# Mutating a nanobody against a Deinococcus DUF1795 protein

The target is a DUF1795 domain-containing protein from Deinococcus, or possibly one domain of it.

Target sequence: MNRLTLTLAALLTAGAAHAERVALPNLPVSVDAPSLLELNAGGISKLFPGVNRPEAVLLTGDQRVVMSFEWRPTSLRTTEVGTLVQQFPAVLRKQVPNLKSLTQGALQLNGTQWAQFVITAPGKTGDVRREMLVTSAGGRMLILTISGLATDYTKNLGTILAFRNSLKVN

Starting nanobody, numbered sequentially along the chain: QVQLVESGGGLVQAGGSLRLSCAASRSISSLLPIGWYRQAPGKQRELVADITVTGRLNYADSVKGRFTIARDNAKNTAYLQMNSLKPEDTAVYYCNAYELFGSDVNLWGQGTQVTVSS

Co-folded model of the target and the binder:
């Protein structure tokens, strides 16, 4: 029993190593995603059925919180990221008419500045919380959106923060 | 849903001018970027000009000094003023915009033909 238990513990430790940093396909981003579910193209198409789909989508293990990446062809210079903190709140208030709260700021993650916007708005089964992180990568706008019910967001906060704080733009 | 409709294309002599319009079915103040692409026969679609997410005016090198992009939020319309037109400007011109915080709102018009004769 001790050899099997030690072997399982070693596999779980090696399994923790297999959940190391992941380069996301077709994105200039790597993350630590040990407890997240990465959707394949079929899963992305079902969750985002329109013609403009995120390049990558991850879910928390309970599948209650969605993390999606878009790397738009939209021009954004690195020096303009801070400007978004000033400009985007007005746009968000116009696009989300039942907005309950909005906070904005700048966030430094692994050598990269991100403009951060956190909103709460009513949904069908409770308030929805959405955190949007925006930066420049390759002169193009890169967006991470983290979305879920506010209660589910709270339940998964440790996982969300670990994921977010691991973001590295290449 | 937001719709974009281009107008103002046509046939013009080299050295002439045209003004393209892109009318949006809803407010354009939250459509960023908004701008123009073109596609000549057998070529890839290319950016001509846009108003970027920060409001900066951005032009392709081939049109700088000849083309001017603007928008009128009261009329929900973006404009492309094209001066000193050349035969190589001949293309279908498309209006394009994004709704800034939507995941599924990359919007394209149907296009308007511009033909510049020598």
């Amino acid at each position: 029993m001790n050899r099997l238990t030690l072997t399982l513990a070693a596999l779980l430790t090696a399994g923790a190593a297999h959940a190391e940093r992941v380069a996301l396909p077709n994105l200039p981003v790597s993350v630590d995603a040990p407890s997240l579910l990465e959707l394949n193209a079929g899963g992305i198409s079902k969750l985002f059925p329109g013609v403009n789909r995120p390049e990558a989508v991850l879910l928390t293990g309970d599948q209650r919180v969605v993390m999606s990446f878009e790397w738009r062809p939209t021009s954004l210079r690195t020096t303009e990221v801070g400007t978004l903190v000033q400009q985007f709140p007005a746009v968000l208030r116009k696009q989300v008419p039942n907005l309950k709260s909005l906070t904005q700021g700048a966030l430094q993650l692994n050598g990269t500045q991100w403009a951060q916007f956190v909103i709460t708005a009513p949904g069908k089964t409770g308030d929805v919380r959405r955190e949007m992180l925006v930066t420049s990568a390759g002169g193009r706008m890169l967006i991470l959106t983290i979305s879920g019910l506010a209660t589910d967001y709270t339940k998964n906060l440790g996982t969300i923060l670990a994921f977010r704080n691991s973001l590295k733009v290449n | 849903q937001v719709q974009l409709v281009e107008s103002g294309g046509g046939l013009v002599q080299a050295g002439g001018s045209l003004r393209l319009s892109c009318a949006a079915s809803r407010s354009i103040s939250s459509l960023l970027p908004i701008g123009w692409y073109r596609q000549a026969p057998g070529k890839q679609r290319e950016l001509v000009a846009d108003i970027t997410v920060t409001g900066r005016l951005n032009y392709a090198d081939s049109v700088k000094g000849r083309f001017t992009i603007a928008r009128d939020n009261a009329k929900n319309t973006a404009y492309l003023q094209m001066n000193s037109l050349k035969p190589e400007d001949t293309a279908v011109y498309y209006c394009n915009a994004y709704e800034l915080f939507g995941s599924d709102v990359n919007l394209w018009g149907q296009g308007t033909q511009v033909t510049v004769s020598s």

All structures and binding effects here are model predictions, and experiments might show something different.

## 1. Y98E/L100I

Y98E/L100I, in the nanobody's CDR3, increases predicted affinity. Y98 lies against the target's R72, whereas E98 forms a hydrogen bond with the target's T74. A carboxylate plausibly suits this spot, with a hydroxyl donor and a positive charge nearby. I100 keeps the backbone hydrogen bonds to target R72 and Q95, though it loses the leucine's contacts with F88 and V91.

Elsewhere, nanobody S30 reaches target V91, and nanobody V105 settles against target N52 and R72. Neither mutation can be credited separately. Both are carried forward in the template, the best design so far, on which the next mutant is built and against which it is judged.

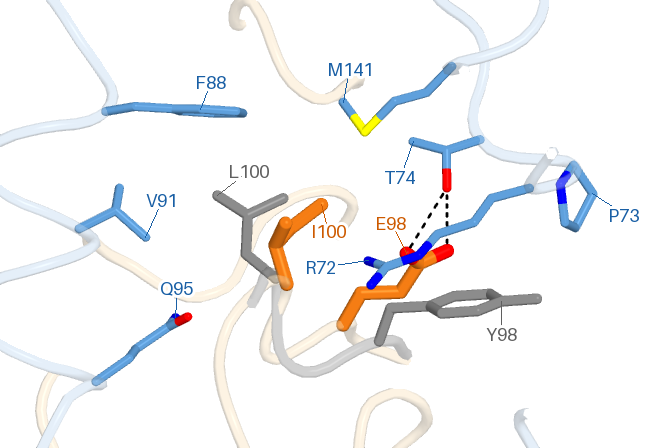
Y98E/L100I near target R72, T74, F88, V91 and Q95, with old side chains in gray, new ones in orange and target residues in blue. These views use one predicted model apiece and draw its polar contacts as dashes; a bond that most other predictions lack is treated as absent in the text.

## 2. T54Y/F101D

T54Y/F101D is predicted to destabilize the complex severely, and the mutant has no reliable binding pose. In the template, T54 of CDR2 rests against the target's E80 and hydrogen-bonds to it, while F101 of CDR3 sits among target F88, V91, L92 and M132.

Aspartate would bring a charge into that hydrophobic patch, which is usually costly, and tyrosine may be too long to reproduce the threonine's bond. Either could be responsible, and the template keeps both original residues.

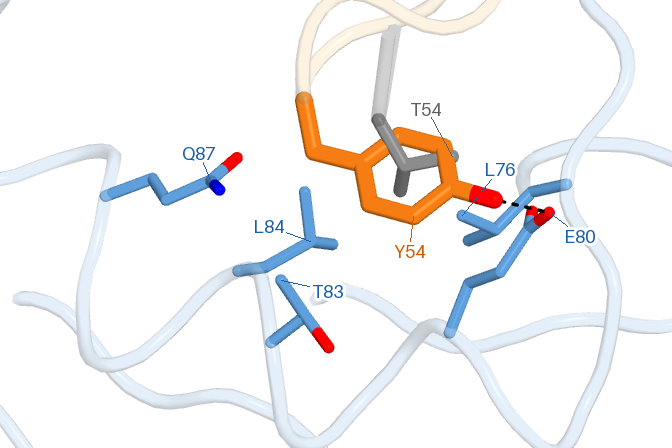
T54Y beside target L76, E80, T83, L84 and Q87.

## 3. R56G

Predicted affinity decreases sharply with R56G in CDR2. The template's R56 forms a salt bridge with target E80 and a hydrogen bond with S75, and it lies along R77 despite their like charges. Glycine has no side chain to do any of this, and it also loosens the backbone. No dependable pose emerges, so this single mutation suggests that the position needs a side chain, without showing which property matters. R56 stays.

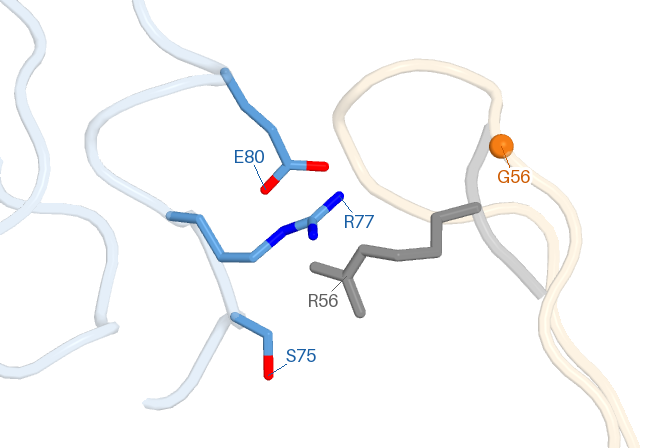
R56G with target S75, R77 and E80.

## 4. F101W

F101W brings a large decrease in predicted affinity. The phenylalanine nestles against target F88, V91, L92 and M132, and its backbone hydrogen-bonds to Q95. With tryptophan, the nanobody cannot be placed with confidence.

An aromatic swap can look conservative, but indole is larger than phenyl and carries a polar NH. The patch probably accommodates the smaller ring more easily, and F101 is retained.

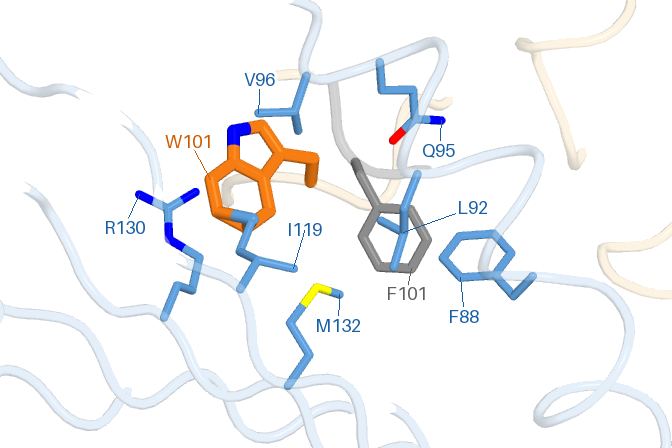
F101W among target F88, L92, Q95, V96, I119, R130 and M132.

## 5. S27T/S29N

The CDR1 pair S27T/S29N is predicted to destabilize the complex greatly. Both serines face the target's K94: S29 hydrogen-bonds to it, and S27 only grazes it. The replacements remain polar, yet the mutant's pose is uncertain.

The template's contacts do little to explain so large a loss. A branched threonine might alter the loop, or the longer asparagine might miss the lysine. Neither is kept.

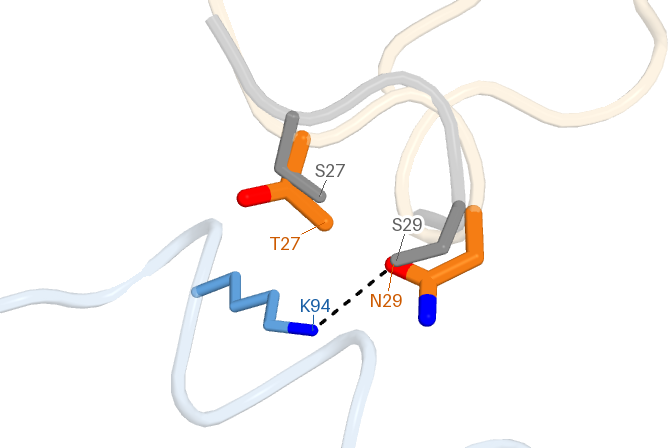
S27T/S29N next to target K94.

## 6. I100G/F101S

With I100G/F101S, predicted affinity falls steeply. These CDR3 neighbors provide backbone hydrogen bonds to target R72 and Q95, and F101 covers the hydrophobic patch around L92 and M132.

Glycine and serine could in principle make the same backbone bonds, but no trustworthy pose remains. Losing nonpolar bulk while making the loop more flexible is a likely cause, although the two mutations cannot be separated. The template is unchanged.

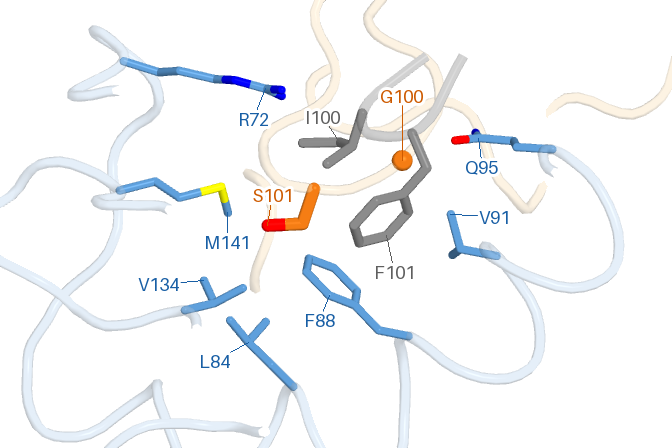
I100G/F101S overlaid on the template's pose, near target R72, F88, V91, Q95 and M141.

## 7. T54H/V105Y

T54H/V105Y strongly decreases predicted affinity and leaves the binding mode unresolved. It replaces two compact, branched residues with rings: T54 in CDR2, which bonds to target E80, and V105 in CDR3, which touches target N52 and R72.

Crowding at either site is possible. Both mutants with a ring at position 54 have fared badly, but each carries a second mutation, so the case against a ring there is only suggestive. T54 and V105 remain.

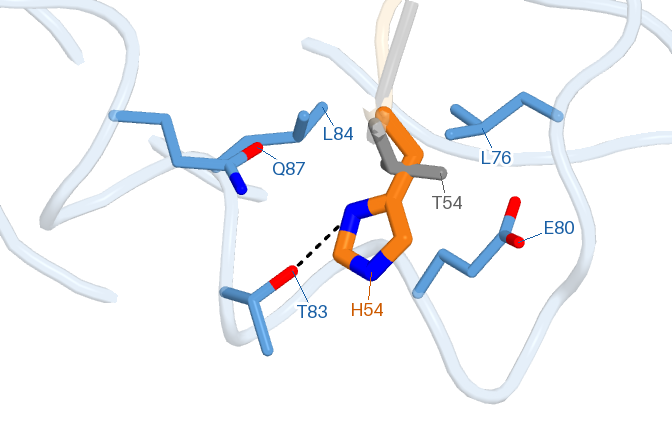
T54H beside target L76, E80, T83, L84 and Q87.

## 8. S30K/I100T

A large destabilization is predicted for S30K/I100T. In the template, S30 of CDR1 touches target V91 and K94 and makes a backbone hydrogen bond to Q95, which also bonds to the backbone of nanobody I100.

Lysine would put a positive charge beside the target's K94, while threonine would make position 100 smaller and more polar. With no reliable pose, both explanations remain conjecture. The pair is dropped.

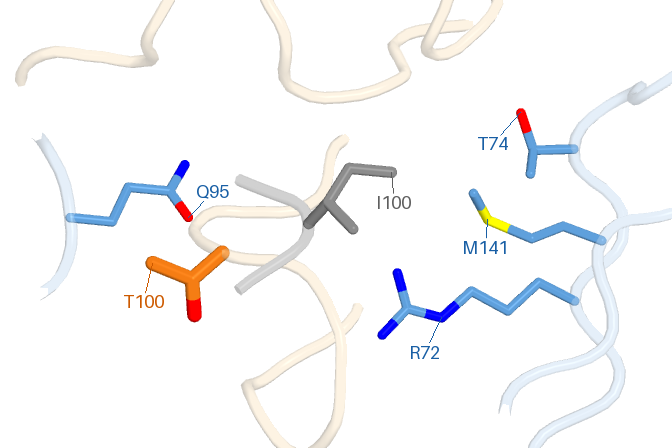
I100T near target R72, T74, Q95 and M141.

## 9. I100F

I100F on its own is predicted to destabilize the complex heavily. The template's I100 holds target R72 and Q95 through its backbone, and the phenylalanine mutant has no well-defined pose.

Even a bond made by the backbone depends on the side chain fitting. Leucine and isoleucine both support these bonds, so a rigid aromatic ring may simply be the wrong shape here. I100 is kept.

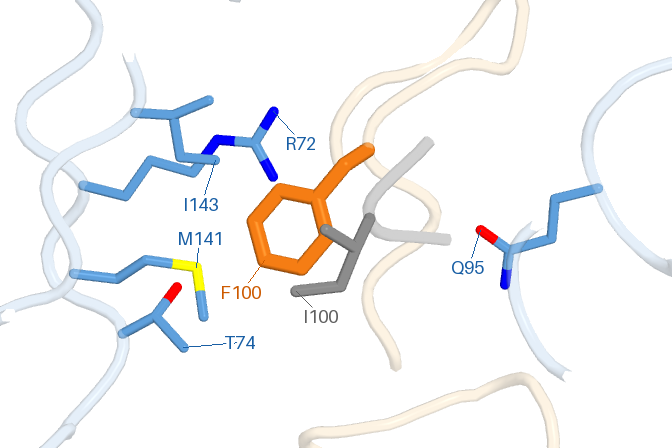
I100F overlaid on the template's pose, with target R72, T74, Q95, M141 and I143.

## 10. E98Y/G102L

Predicted affinity decreases greatly with E98Y/G102L, both in CDR3. The restored Y98 lies against target R72 again, giving up the glutamate's hydrogen bond to T74. G102 only brushes target Q95, and L102 finds no lasting partner.

The nanobody also shifts. Its L47, D50 and T52 meet target P73, T74 and S75, respectively, while the I100 backbone bond to target R72 disappears. Because Y98 coexists with that bond in the starting design, the loss of a flexible glycine is a reasonable suspect, though it is not tested alone. Neither mutation goes forward.

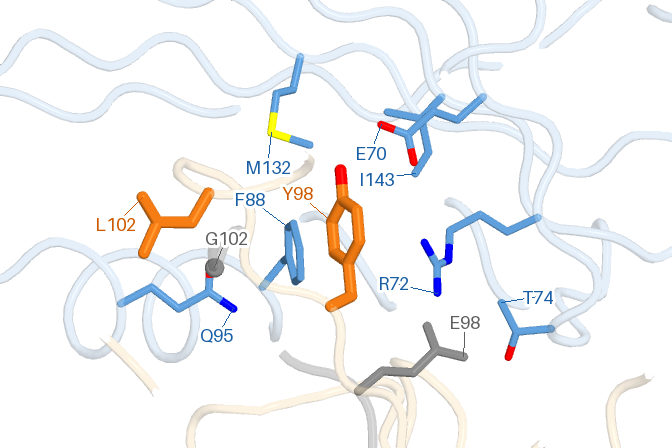
E98Y/G102L with target R72, T74, F88, Q95 and M132.

## 11. E99R

E99R, in CDR3, is predicted to stabilize the complex. E99 simply rests against the target's Q95. R99 keeps that contact, adds a hydrogen bond to the Q95 backbone, and uses its own backbone to bond with target R72. Arginine can donate a hydrogen bond to a backbone carbonyl, which a charged glutamate side chain cannot, and this may account for the gain.

The neighbors adjust too. Nanobody I100 gains target V91 and L92, and F101 trades target F88 for V96. Some contacts lapse, including the E98 bond to target T74. R99 joins the template.

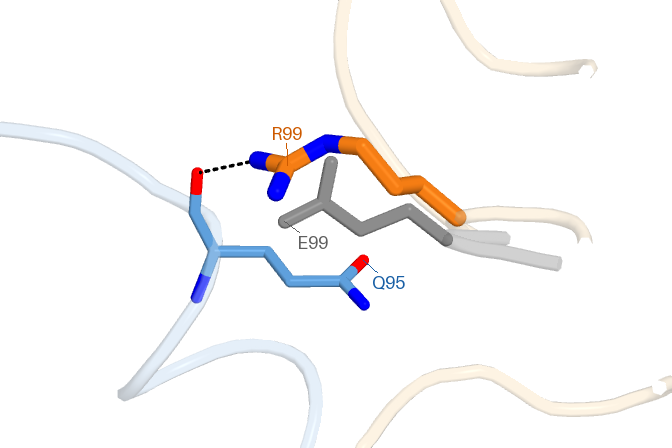
E99R beside target Q95.

## 12. V105P

Predicted affinity decreases with V105P. In this template V105 touches target N52, as does the proline, and nanobody F101 even gains a contact with target I119. The contacts therefore do not explain the loss. Proline lacks a backbone NH and restricts the chain, so it may strain this end of CDR3. Valine stays.

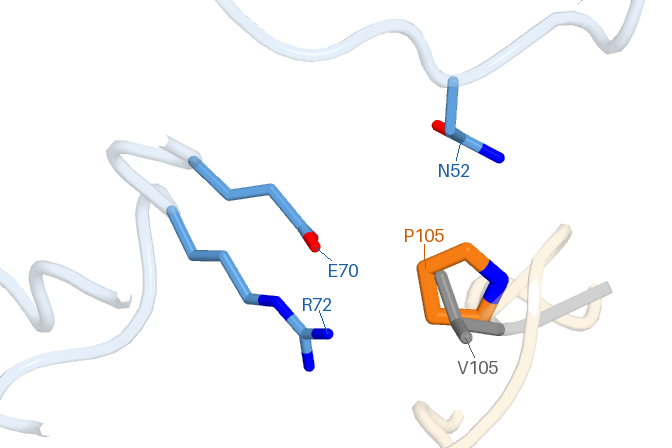
V105P near target N52, E70 and R72.

## 13. L32V/P33R

L32V/P33R, in CDR1, increases predicted affinity. L32 has no persistent target contact, but the smaller V32 fits against target F88 and M141, a good nonpolar match. P33 lies against target T74, whereas R33 only skims it.

Replacing proline may let the loop rearrange and bring position 32 inward, although the pair does not reveal each mutation's share. Nanobody T54 gains target L84 while losing its backbone bond to Q87, and E98 recovers its bond to target T74. Both mutations enter the template.

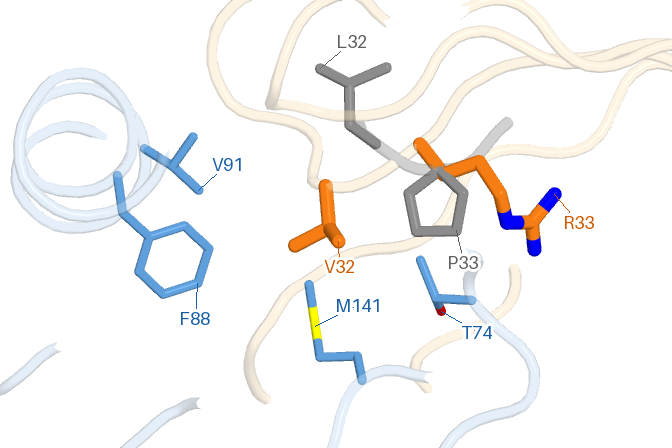
L32V/P33R with target T74, F88, V91 and M141.

## 14. V53F/V105P

V53F/V105P is predicted to destabilize the complex substantially. In CDR2, V53 touches target F88; F53 also reaches L84, but neighboring T54 loses its own contact with that leucine. In CDR3, P105 keeps target N52 and loses the contact with R72 that valine makes in this template.

V105P alone caused a smaller decrease in an earlier template, which hints that the ring adds a penalty, perhaps by displacing its neighbor. The different backgrounds leave this uncertain. Both valines are retained.

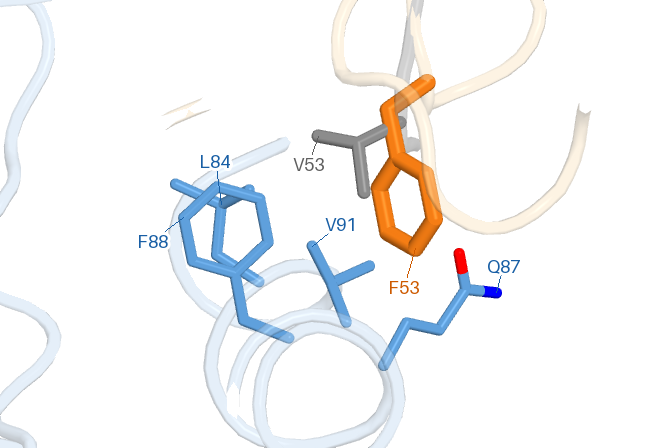
V53F against target L84, Q87, F88 and V91.

## 15. R56W

R56W leaves predicted affinity essentially unchanged. Tryptophan gives up the salt bridge to target E80 and the hydrogen bond to S75, but still lies against R77 and E80. It also removes the like-charge pairing with R77, and nanobody V53 gains a contact with target Q87.

Set beside R56G, this suggests that a large side chain covering the surface matters more than the salt bridge itself. With no clear gain, the template keeps R56.

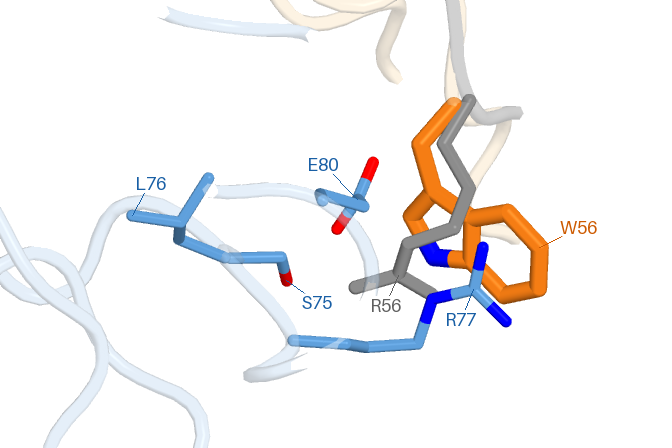
R56W beside target S75, L76, R77 and E80.

## 16. R33L

Predicted affinity drops markedly with R33L. Arginine and leucine both make only glancing contact with target T74, so direct contacts do not explain the result.

The changes appear elsewhere. Nanobody S30 loses its backbone bond to target Q95, V32 loses target M141, and V53 loses target F88. New contacts, including those of V32 and I100 with target V91, evidently do not compensate. Position 33 may influence how the surrounding loops sit, and it remains arginine.

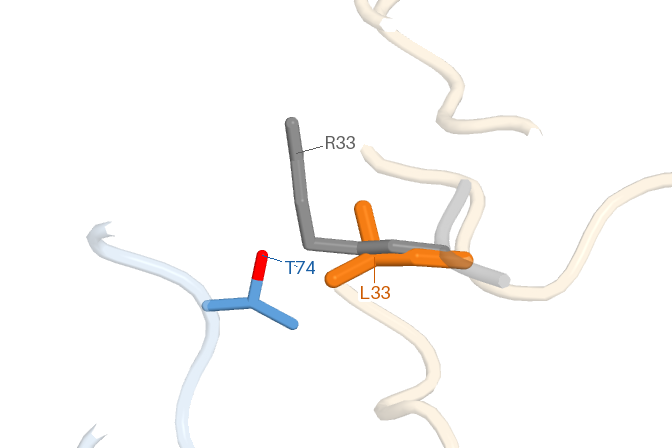
R33L near target T74.

## 17. S30N/F101W

S30N/F101W decreases predicted affinity. N30 preserves the serine's contact with target K94 and its backbone bond to Q95. W101 retains the phenylalanine's contacts with target L92, V96, R130 and M132, and extends to I119.

Tryptophan finds a pose in this background, but touching more of the target brings no net benefit. The result agrees with the earlier F101W mutant in favoring the smaller ring, although S30N may contribute. Neither mutation is adopted.

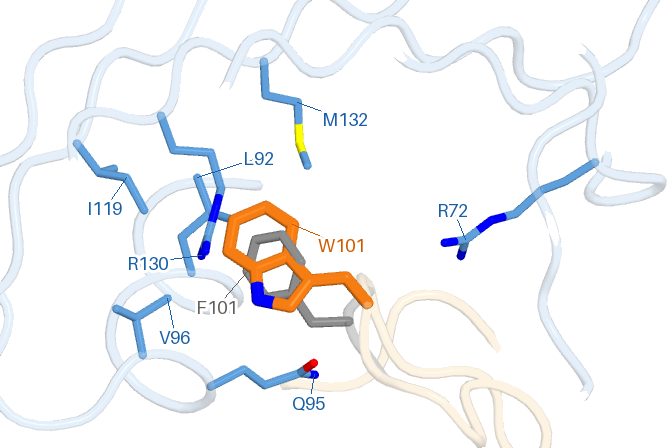
F101W among target L92, Q95, V96, I119, R130 and M132.

## What the predictions favor

The best design is the template from mutant 13, carrying L32V/P33R/Y98E/E99R/L100I. Its predicted affinity is far higher than that of the starting nanobody, and its interface is modelled with confidence.

Final sequence: QVQLVESGGGLVQAGGSLRLSCAASRSISSLVRIGWYRQAPGKQRELVADITVTGRLNYADSVKGRFTIARDNAKNTAYLQMNSLKPEDTAVYYCNAERIFGSDVNLWGQGTQVTVSS

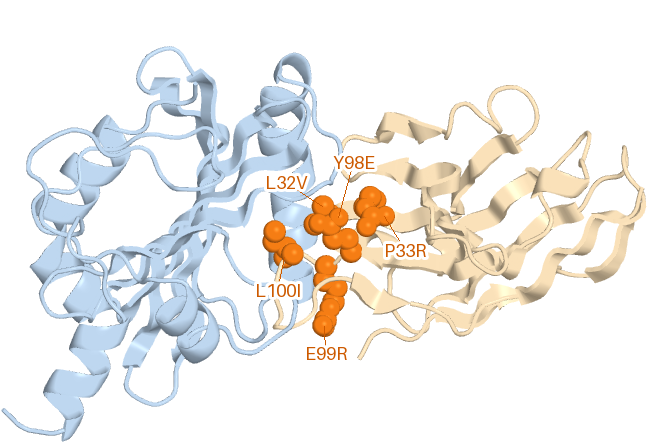
The whole final complex, with the target in pale blue, the nanobody in pale orange and the side chains that differ from the start as orange spheres.

The predictions favor well-fitted nonpolar residues over the target's F88, L92, V96, M132 and M141. The nanobody covers this surface with valines at 32 and 53, isoleucine at 100 and phenylalanine at 101. Enlarging position 100 to phenylalanine or 101 to tryptophan is disfavored, as are the paired mutants that make these positions small or polar.

Around that core, the target offers polar partners. In the final design, nanobody E98 forms a salt bridge with target R72 and a hydrogen bond with T74, while the backbones of R99 and I100 bond to R72, and that of I100 also to Q95. Arginine is preferred to glutamate at 99. The CDR1 serines engage target K94 and Q95, and nanobody T54 bonds to target E80. Position 56 appears to need a large side chain against target R77 and E80, with arginine and tryptophan serving about equally.

Finally, the predictions favor preserving the residues that may shape the loops. Avoid leucine at 33 and proline at 105, and be cautious about replacing G102, even though these positions make only modest contact with the target.